Changing a nanobody against a bacterial KH type-2 domain-containing protein

The target is a bacterial KH type-2 domain-containing protein, possibly a single domain of it: MSHISKIELEVKDLGILGQACAVLGLQLIKDRKTFRWYGKEADCDHCIKVPGADYEIGVIRNRHCYELSCDFYDRNLEKVIGPKGGLLKQAYAVARTRIEARKKGYSVFEQKTDEGIRLHVRIS

The starting binder is this nanobody, numbered sequentially along the chain: QLQLVESGGGLVQAGGSLRLSCTASGSTYSMGWFRQGPGKEREFVAYITVIYGITYYADSVKGRFTISRDNAKNTLYLQMNSLKSEDTAVYYCAAIDASDPDERVWGKGTRVTVSS

Predicted complex (target, then binder):
Amino acid sequence: MSHISKIELEVKDLGILGQACAVLGLQLIKDRKTFRWYGKEADCDHCIKVPGADYEIGVIRNRHCYELSCDFYDRNLEKVIGPKGGLLKQAYAVARTRIEARKKGYSVFEQKTDEGIRLHVRIS
Amino acid sequence: QLQLVESGGGLVQAGGSLRLSCTASGSTYSMGWFRQGPGKEREFVAYITVIYGITYYADSVKGRFTISRDNAKNTLYLQMNSLKSEDTAVYYCAAIDASDPDERVWGKGTRVTVSS
């Protein structure tokens, strides 16, 4: 059944969200005020476009953070971001770690493994 | 500035095959193919992510087209089989620049013409 759901991810930094989107081939479009779902549009503050999917992800401000909403009925959207957005949540966590490490001057490299993503941080 | 250079377009008979190539001048998070047919809007064809290795295809090409990437050459490929007249379009390579992930970069395109 088609309906908008929240992804359980609290976004405090659009820059981190943008990096997470880029790693998954998504595009964060700032200040776009509607997102598509099931032949309709809903209100948001920013939008994430998913290549090959008609449905988009809405980025909606809530006091001090952003919440993400989308309709998982789109098969291509769910493939890209995972069940309940699990791949997007993972990509966000990795992007946050990478950005924080870069602020400290550390190098961060990602390696895909059978079990997920392994981060390698080089302190020099 | 990330640059994308496509090649491999041309004229081919229906039922035939072509392979498109796109070489990127720098690191990317993802790369893909889009196309624009006569009088149509640009449409998604296929996409691949570099780190996660996820591929996706438009329904219209699924089973006929295969996207792949040679990491050593930083080159994206699109193997197009069982071509139809509906596949006639300018094919554009697109990528997300790893150094500026808010920007999607486009190639100049390569023309594919499928004759009956």

Every structure and binding effect described here is computed rather than measured.

Problem: Describe the change in predicted affinity when the binder receives D100N, E103N and R104F.

Solution: Predicted affinity rises, and this candidate becomes the running best. The binder's R104 hydrogen-bonds to the backbone of target G25, whereas F104 lies against target Q27 and P51, which plausibly suit a flat, nonpolar ring. Binder positions 100 and 103 shed negative charges but have no lasting target contact before or after. Elsewhere, binder Y52 reaches target L87 and binder I54 meets target K79 and V80, while binder Y56 loses its hydrogen bond to the backbone of target L24. The credit cannot be assigned to any one change.

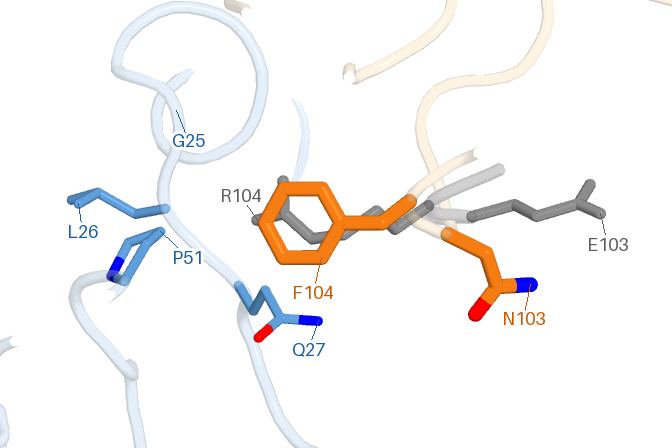
R104F and E103N with target G25, L26, Q27 and P51, with old side chains gray, new ones orange and target residues blue. Here and below, any dashes link polar atoms that lie close in one sampled model; the text follows the consensus of the predictions, so the two can differ.

Problem: Could you say whether S30P, Y52F and F104W together are favourable for binding the target?

Solution: No, they are predicted to be very unfavourable, and no reliable complex emerges. In the running best, binder S30 grazes target G25, binder Y52 rests among target V23, L24, L87 and I117, and binder F104 meets target Q27 and P51. Proline restricts the backbone, phenylalanine lacks tyrosine's hydroxyl and tryptophan adds bulk, so any of them might be responsible.

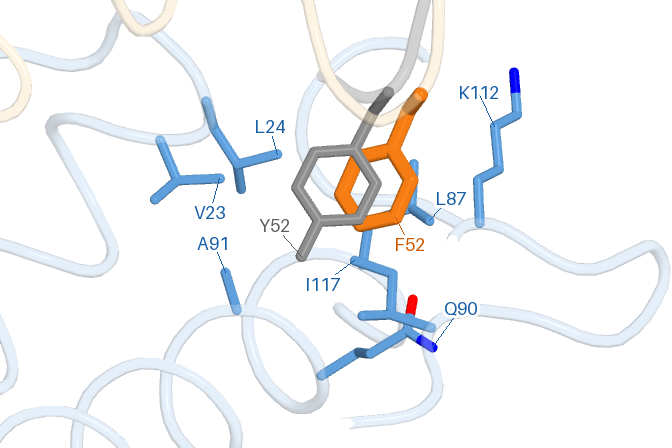
Y52F with target V23, L24, L87, Q90 and I117.

Problem: How do Y56F, I96V and F104W change affinity for the target?

Solution: They are expected to lower it greatly, leaving the binder's placement uncertain. Binder Y56 hydrogen-bonds to the backbone of target P51 and touches target N76 and V80. Phenylalanine keeps the ring but lacks the hydroxyl that probably makes that bond. Valine also shortens binder I96, which lies on target G25, and tryptophan enlarges the ring beside target Q27 and P51.

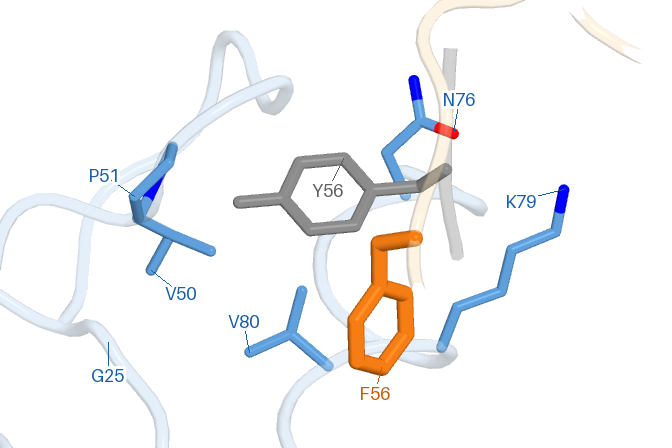
Y56F with target P51, N76, K79 and V80.

Problem: Is the candidate with Y47N and I96A a stronger or weaker binder than the running best?

Solution: Much weaker, by prediction, with no dependable bound arrangement. Binder Y47 leans on target P51, and binder I96 covers target G25. Glycine has no side chain to offer, so a partner must reach in to its backbone. Both replacements are considerably smaller and may leave these surfaces uncovered.

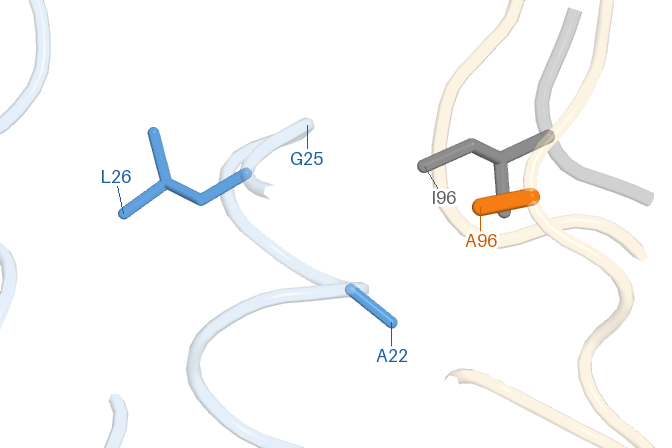
I96A with target A22, G25 and L26.

Problem: Do Y47H and F104Q improve complementarity at the interface?

Solution: No, predicted binding worsens sharply, and the fit cannot be modelled convincingly. Both original binder rings touch target P51, and F104 also touches target Q27. Aromatic faces often sit well against proline, so a smaller polar ring and a flexible amide may be poor substitutes.

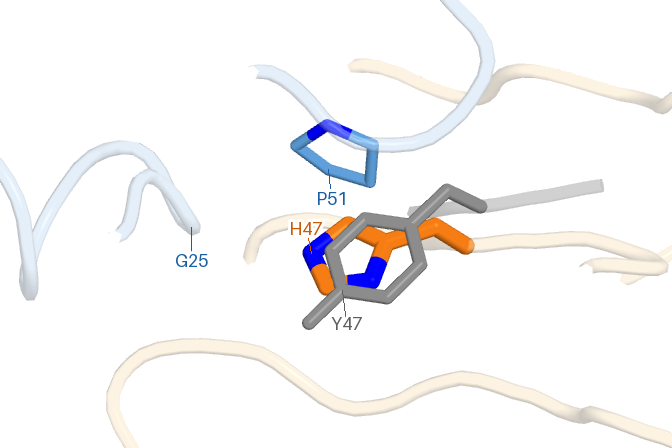
Y47H with target G25 and P51.

Problem: Could Y29R, Y52F and F104N cost the binder some of its grip on the target?

Solution: Yes, the predicted grip loosens greatly, and no trustworthy complex remains. Arginine brings charge to where binder Y29 meets the nonpolar target residues A22 and V23. Asparagine removes the ring against target Q27 and P51, and binder Y52 loses its hydroxyl. The loss of aromatic surface is one plausible cause.

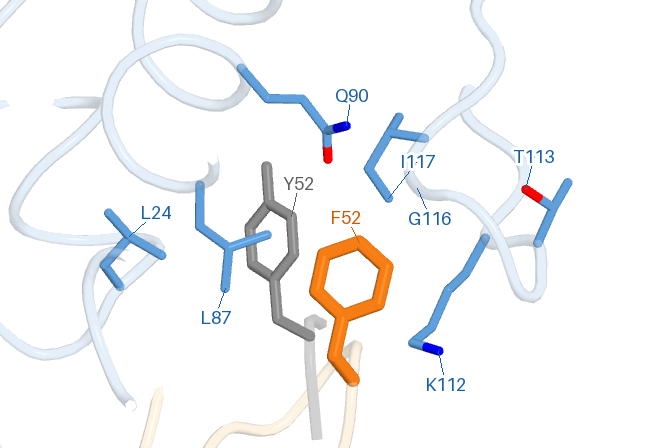
Y52F, laid onto the earlier design's pose, with target L24, L87, Q90 and I117.

Problem: Describe what T28V, T49N and F104R do to predicted affinity.

Solution: Predicted affinity falls. Binder position 104 gives up target Q27 and P51 and returns to its hydrogen bond with the backbone of target G25. Binder position 49 trades contact with target L24 for a hydrogen bond to the backbone of target V23, while position 28 has no stable partner either way. Binder Y47 also parts from target P51, and binder I54 from target V80. The new bonds apparently fail to repay the lost packing.

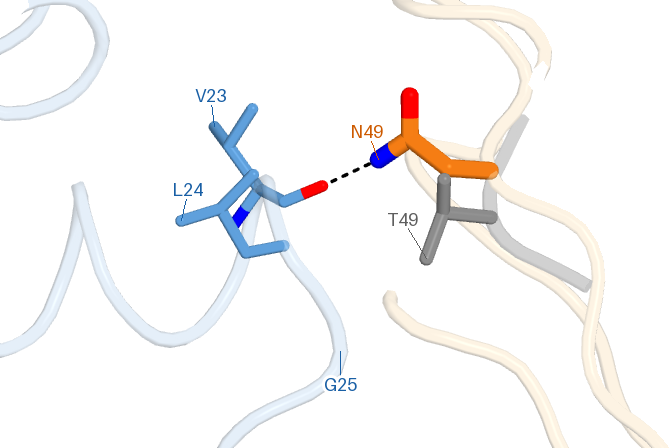
T49N with target V23, L24 and G25.

Problem: May I ask whether Y52F and F104W, with nothing else altered, are favourable for binding?

Solution: No, the prediction is strongly unfavourable, with no settled binding position. This pair is therefore damaging even without S30P. We still cannot tell whether the cause is the missing hydroxyl near target L24 and L87, the larger ring near target Q27 and P51, or both.

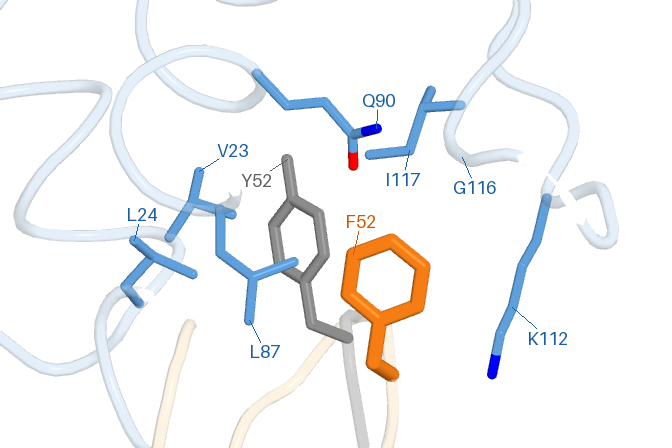
Y52F with target V23, L24, L87, Q90 and G116.

Problem: How do S30P and I51L change affinity for the target?

Solution: They are predicted to lower it steeply, and the binder cannot be placed reliably. Binder S30 only brushes target G25, and binder I51 rests on target V23. Such modest contacts do not readily explain so large a loss. Proline's rigidity or leucine's different branching might reshape the binding loops.

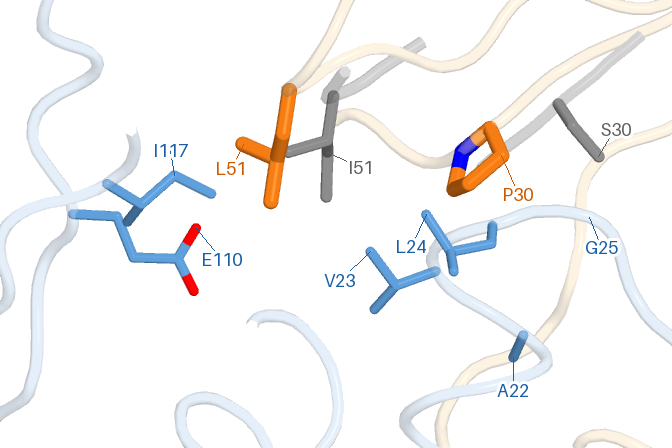
I51L and S30P with target V23, L24, G25 and I117.

Problem: Is the candidate with T49N and T55Q a stronger or weaker binder than the running best?

Solution: Much stronger, by prediction, and it becomes the running best. Binder N49 again exchanges contact with target L24 for a hydrogen bond to the backbone of target V23, a natural partner for an amide. Binder Q55 only skims target K79, where T55 makes a backbone hydrogen bond.

The surroundings shift too. Binder S30 gains hydrogen bonds to the backbone of target V23 and L24, and binder Y29 gains one to target E110. Binder Y29, I51 and I54 lose touch with target A22, V23 and V80, respectively. The new polar network may explain the gain, but T49N also appears in an earlier losing candidate, so it does not guarantee improvement.

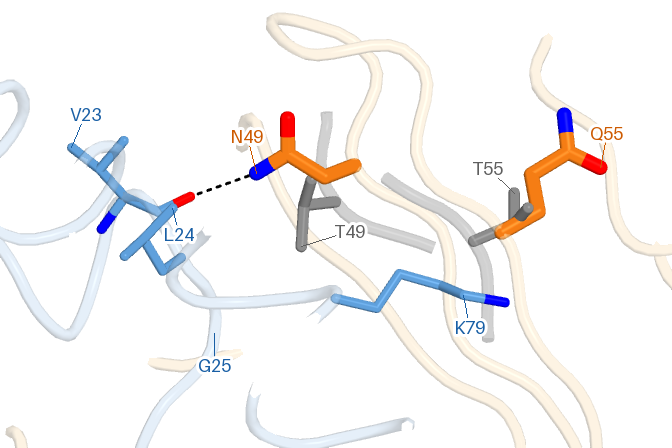
T49N and T55Q with target V23, L24, G25 and K79.

Problem: Do Y29K, Y52L and F104M improve complementarity with the target?

Solution: No, computed binding worsens greatly, with no credible complex. Binder Y29 now touches target V23 as well as bonding to E110. Binder Y52 lies against target L24, L87, Q90 and G116 and hydrogen-bonds to Q90, while binder F104 rests on target Q27. Lysine could in principle pair with the glutamate, but all three changes remove rings whose shape may matter.

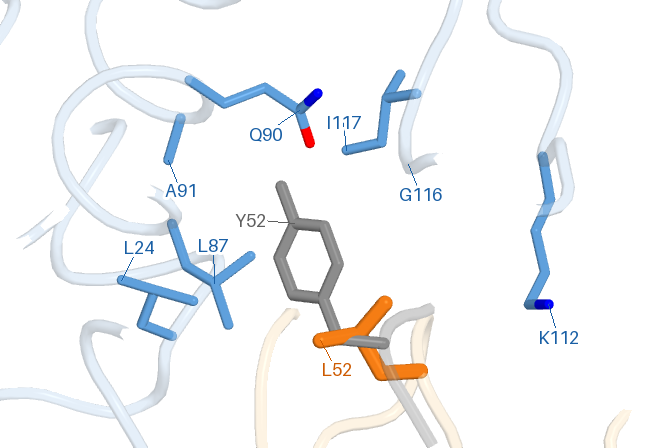
Y52L, laid onto the earlier design's pose, with target L24, L87, Q90 and G116.

Problem: Could Y47F, Y56K and P101V cost the binder some of its grip?

Solution: Yes, the modelled grip loosens severely, and the binding position becomes uncertain. Binder Y47 and Y56 hydrogen-bond to the backbone of target L24 and P51, respectively, and both touch target P51 and V80. Binder P101 sits against target G18 and L28, pairing backbone to backbone with L28. Removing a hydroxyl, an aromatic ring and proline's constraint could disturb all three sites.

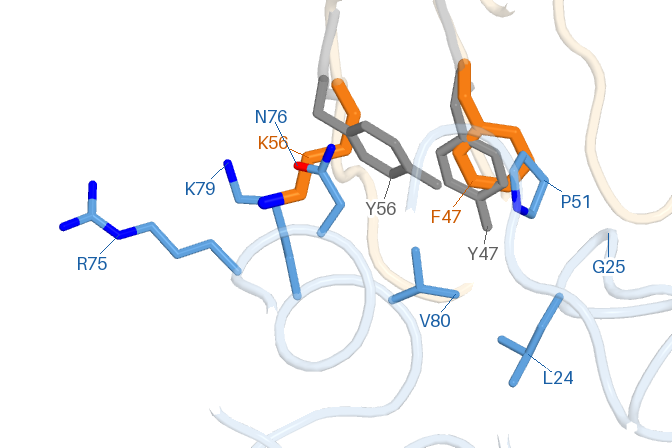
Y56K and Y47F, laid onto the earlier design's pose, with target L24, P51, N76, K79 and V80.

Problem: Describe the change in predicted affinity resulting from Y29F and Y52N.

Solution: Predicted affinity falls a long way, and no convincing fit appears. Phenylalanine cannot make the side-chain hydrogen bond to target E110. Asparagine remains polar but is probably too short to cover target L24 and L87 while reaching Q90.

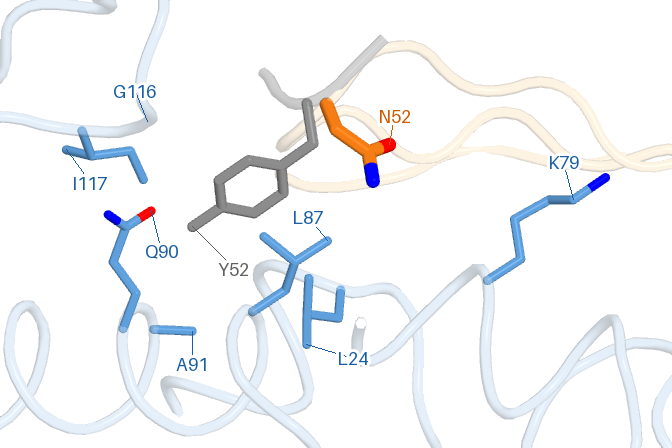
Y52N, laid onto the earlier design's pose, with target L24, L87, Q90 and G116.

Problem: Would you say that S30T and Y52F are favourable for binding the target?

Solution: No, they are predicted to be highly unfavourable, leaving the complex unresolved. Threonine keeps the hydroxyl of binder S30, but its extra methyl may crowd the backbone of target V23 and L24. Phenylalanine at binder position 52 offers no hydroxyl to target Q90. Changes that look conservative need not be tolerated.

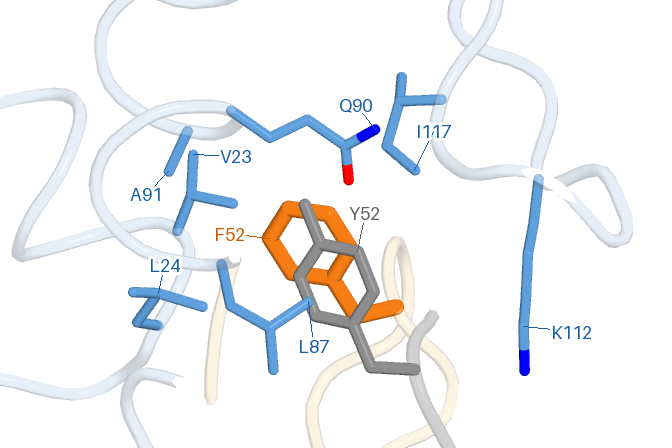
Y52F with target L24, L87, Q90, A91 and K112.

Problem: How do Y52V and D102P change affinity for the target?

Solution: They are expected to lower it drastically, with no reliable placement. Valine has neither tyrosine's reach across target L24 and L87 nor a hydroxyl for Q90. Binder D102 makes a backbone hydrogen bond with target Q27, which proline, being rigid and lacking an amide hydrogen, could disrupt.

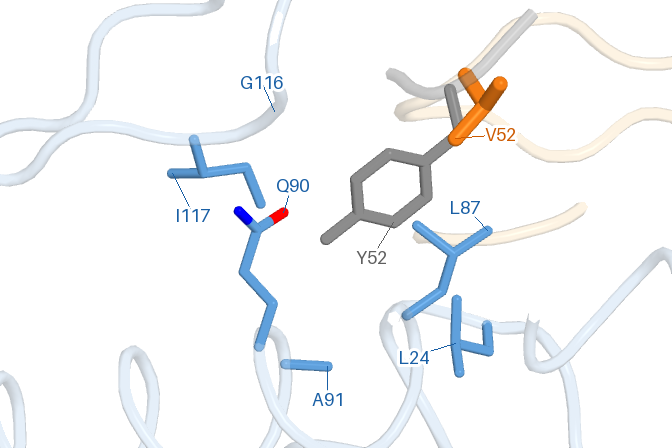
Y52V, laid onto the earlier design's pose, with target L24, L87, Q90 and G116.

Problem: Is the candidate with T28V, D102S and F104R a stronger or weaker binder than the running best?

Solution: Much weaker, the prediction says, and the binder shifts on the target. Binder positions 102 and 104 both let go of target Q27, with R104 bonding to the backbone of target G25 instead. Binder position 28 still lacks a lasting contact. Binder Y47 and Y52 pick up target G25 and I117, respectively, but the hydrogen bonds from binder Y29 and S30 vanish. Changes in one loop thus seem able to undo bonds made by another.

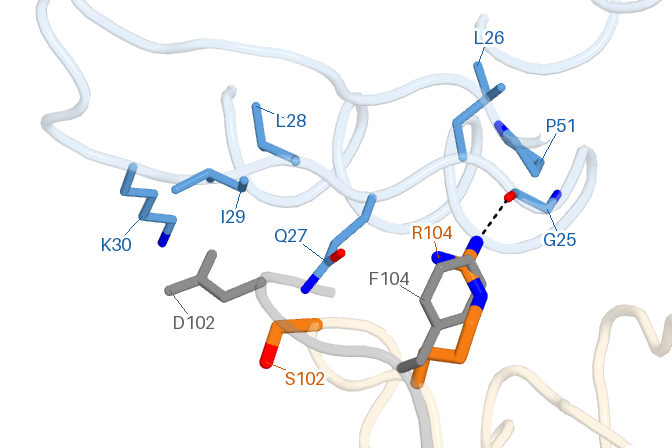
F104R and D102S with target G25, Q27, L28 and P51.

Problem: Do V50W and I96F improve complementarity at the interface?

Solution: No, predicted binding worsens greatly. Where binder V50 scarcely reaches target K112, W50 makes a backbone hydrogen bond with it and meets target V23 and I117. Binder F96 keeps target A22, G25 and L26 but loses Q27. The binder shifts and gains other contacts around target A22 and V23. However, its N49 loses the bond to target V23, its S30 the bond to target L24, and its Y47 the packing against L24. The added bulk may displace a better arrangement.

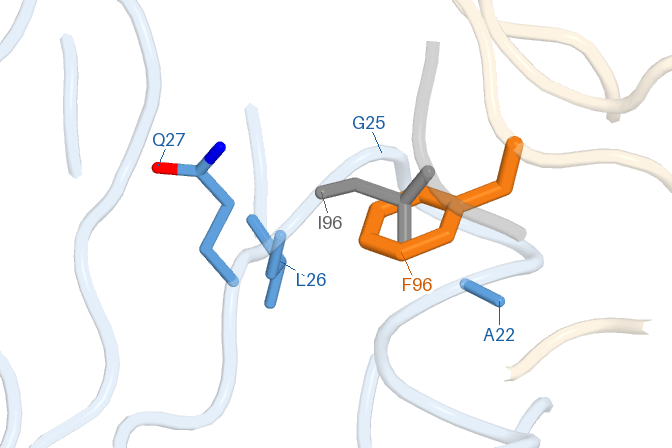
I96F with target A22, G25, L26 and Q27.

The best design overall carries T49N, T55Q, D100N, E103N and R104F. It has a confidently modelled interface and is predicted to bind far better than the start. Its sequence is: QLQLVESGGGLVQAGGSLRLSCTASGSTYSMGWFRQGPGKEREFVAYINVIYGIQYYADSVKGRFTISRDNAKNTLYLQMNSLKSEDTAVYYCAAIDASNPDNFVWGKGTRVTVSS

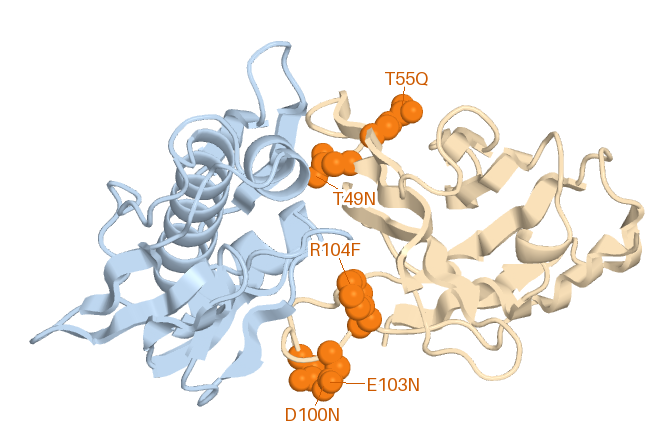
The whole final complex, with the target pale blue, the binder pale orange and side chains that differ from the start as orange spheres.

The predictions favour a binder that hydrogen-bonds to the target's backbone at V23 and L24, using compact polar residues, S30 and N49, together with Y47. Around these they favour tyrosines, which offer both a ring and a hydroxyl: Y29 for target V23 and E110, Y52 for target L24, L87 and Q90, and Y56 for target P51 and V80. Binder F44 adds a ring against target P51 and G52. Along the target's stretch from G25 to L28, the favoured binder has branched, nonpolar I96, aromatic F104 and backbone hydrogen bonds from P101 and D102.

The predictions argue against replacing those tyrosines, even with phenylalanine, resizing I96, or exchanging F104 for arginine, tryptophan or the other side chains tried. They also discourage proline at binder positions 30 and 102 and extra bulk at 50. Because these changes are all tried in combination, each warning about a single position remains an inference.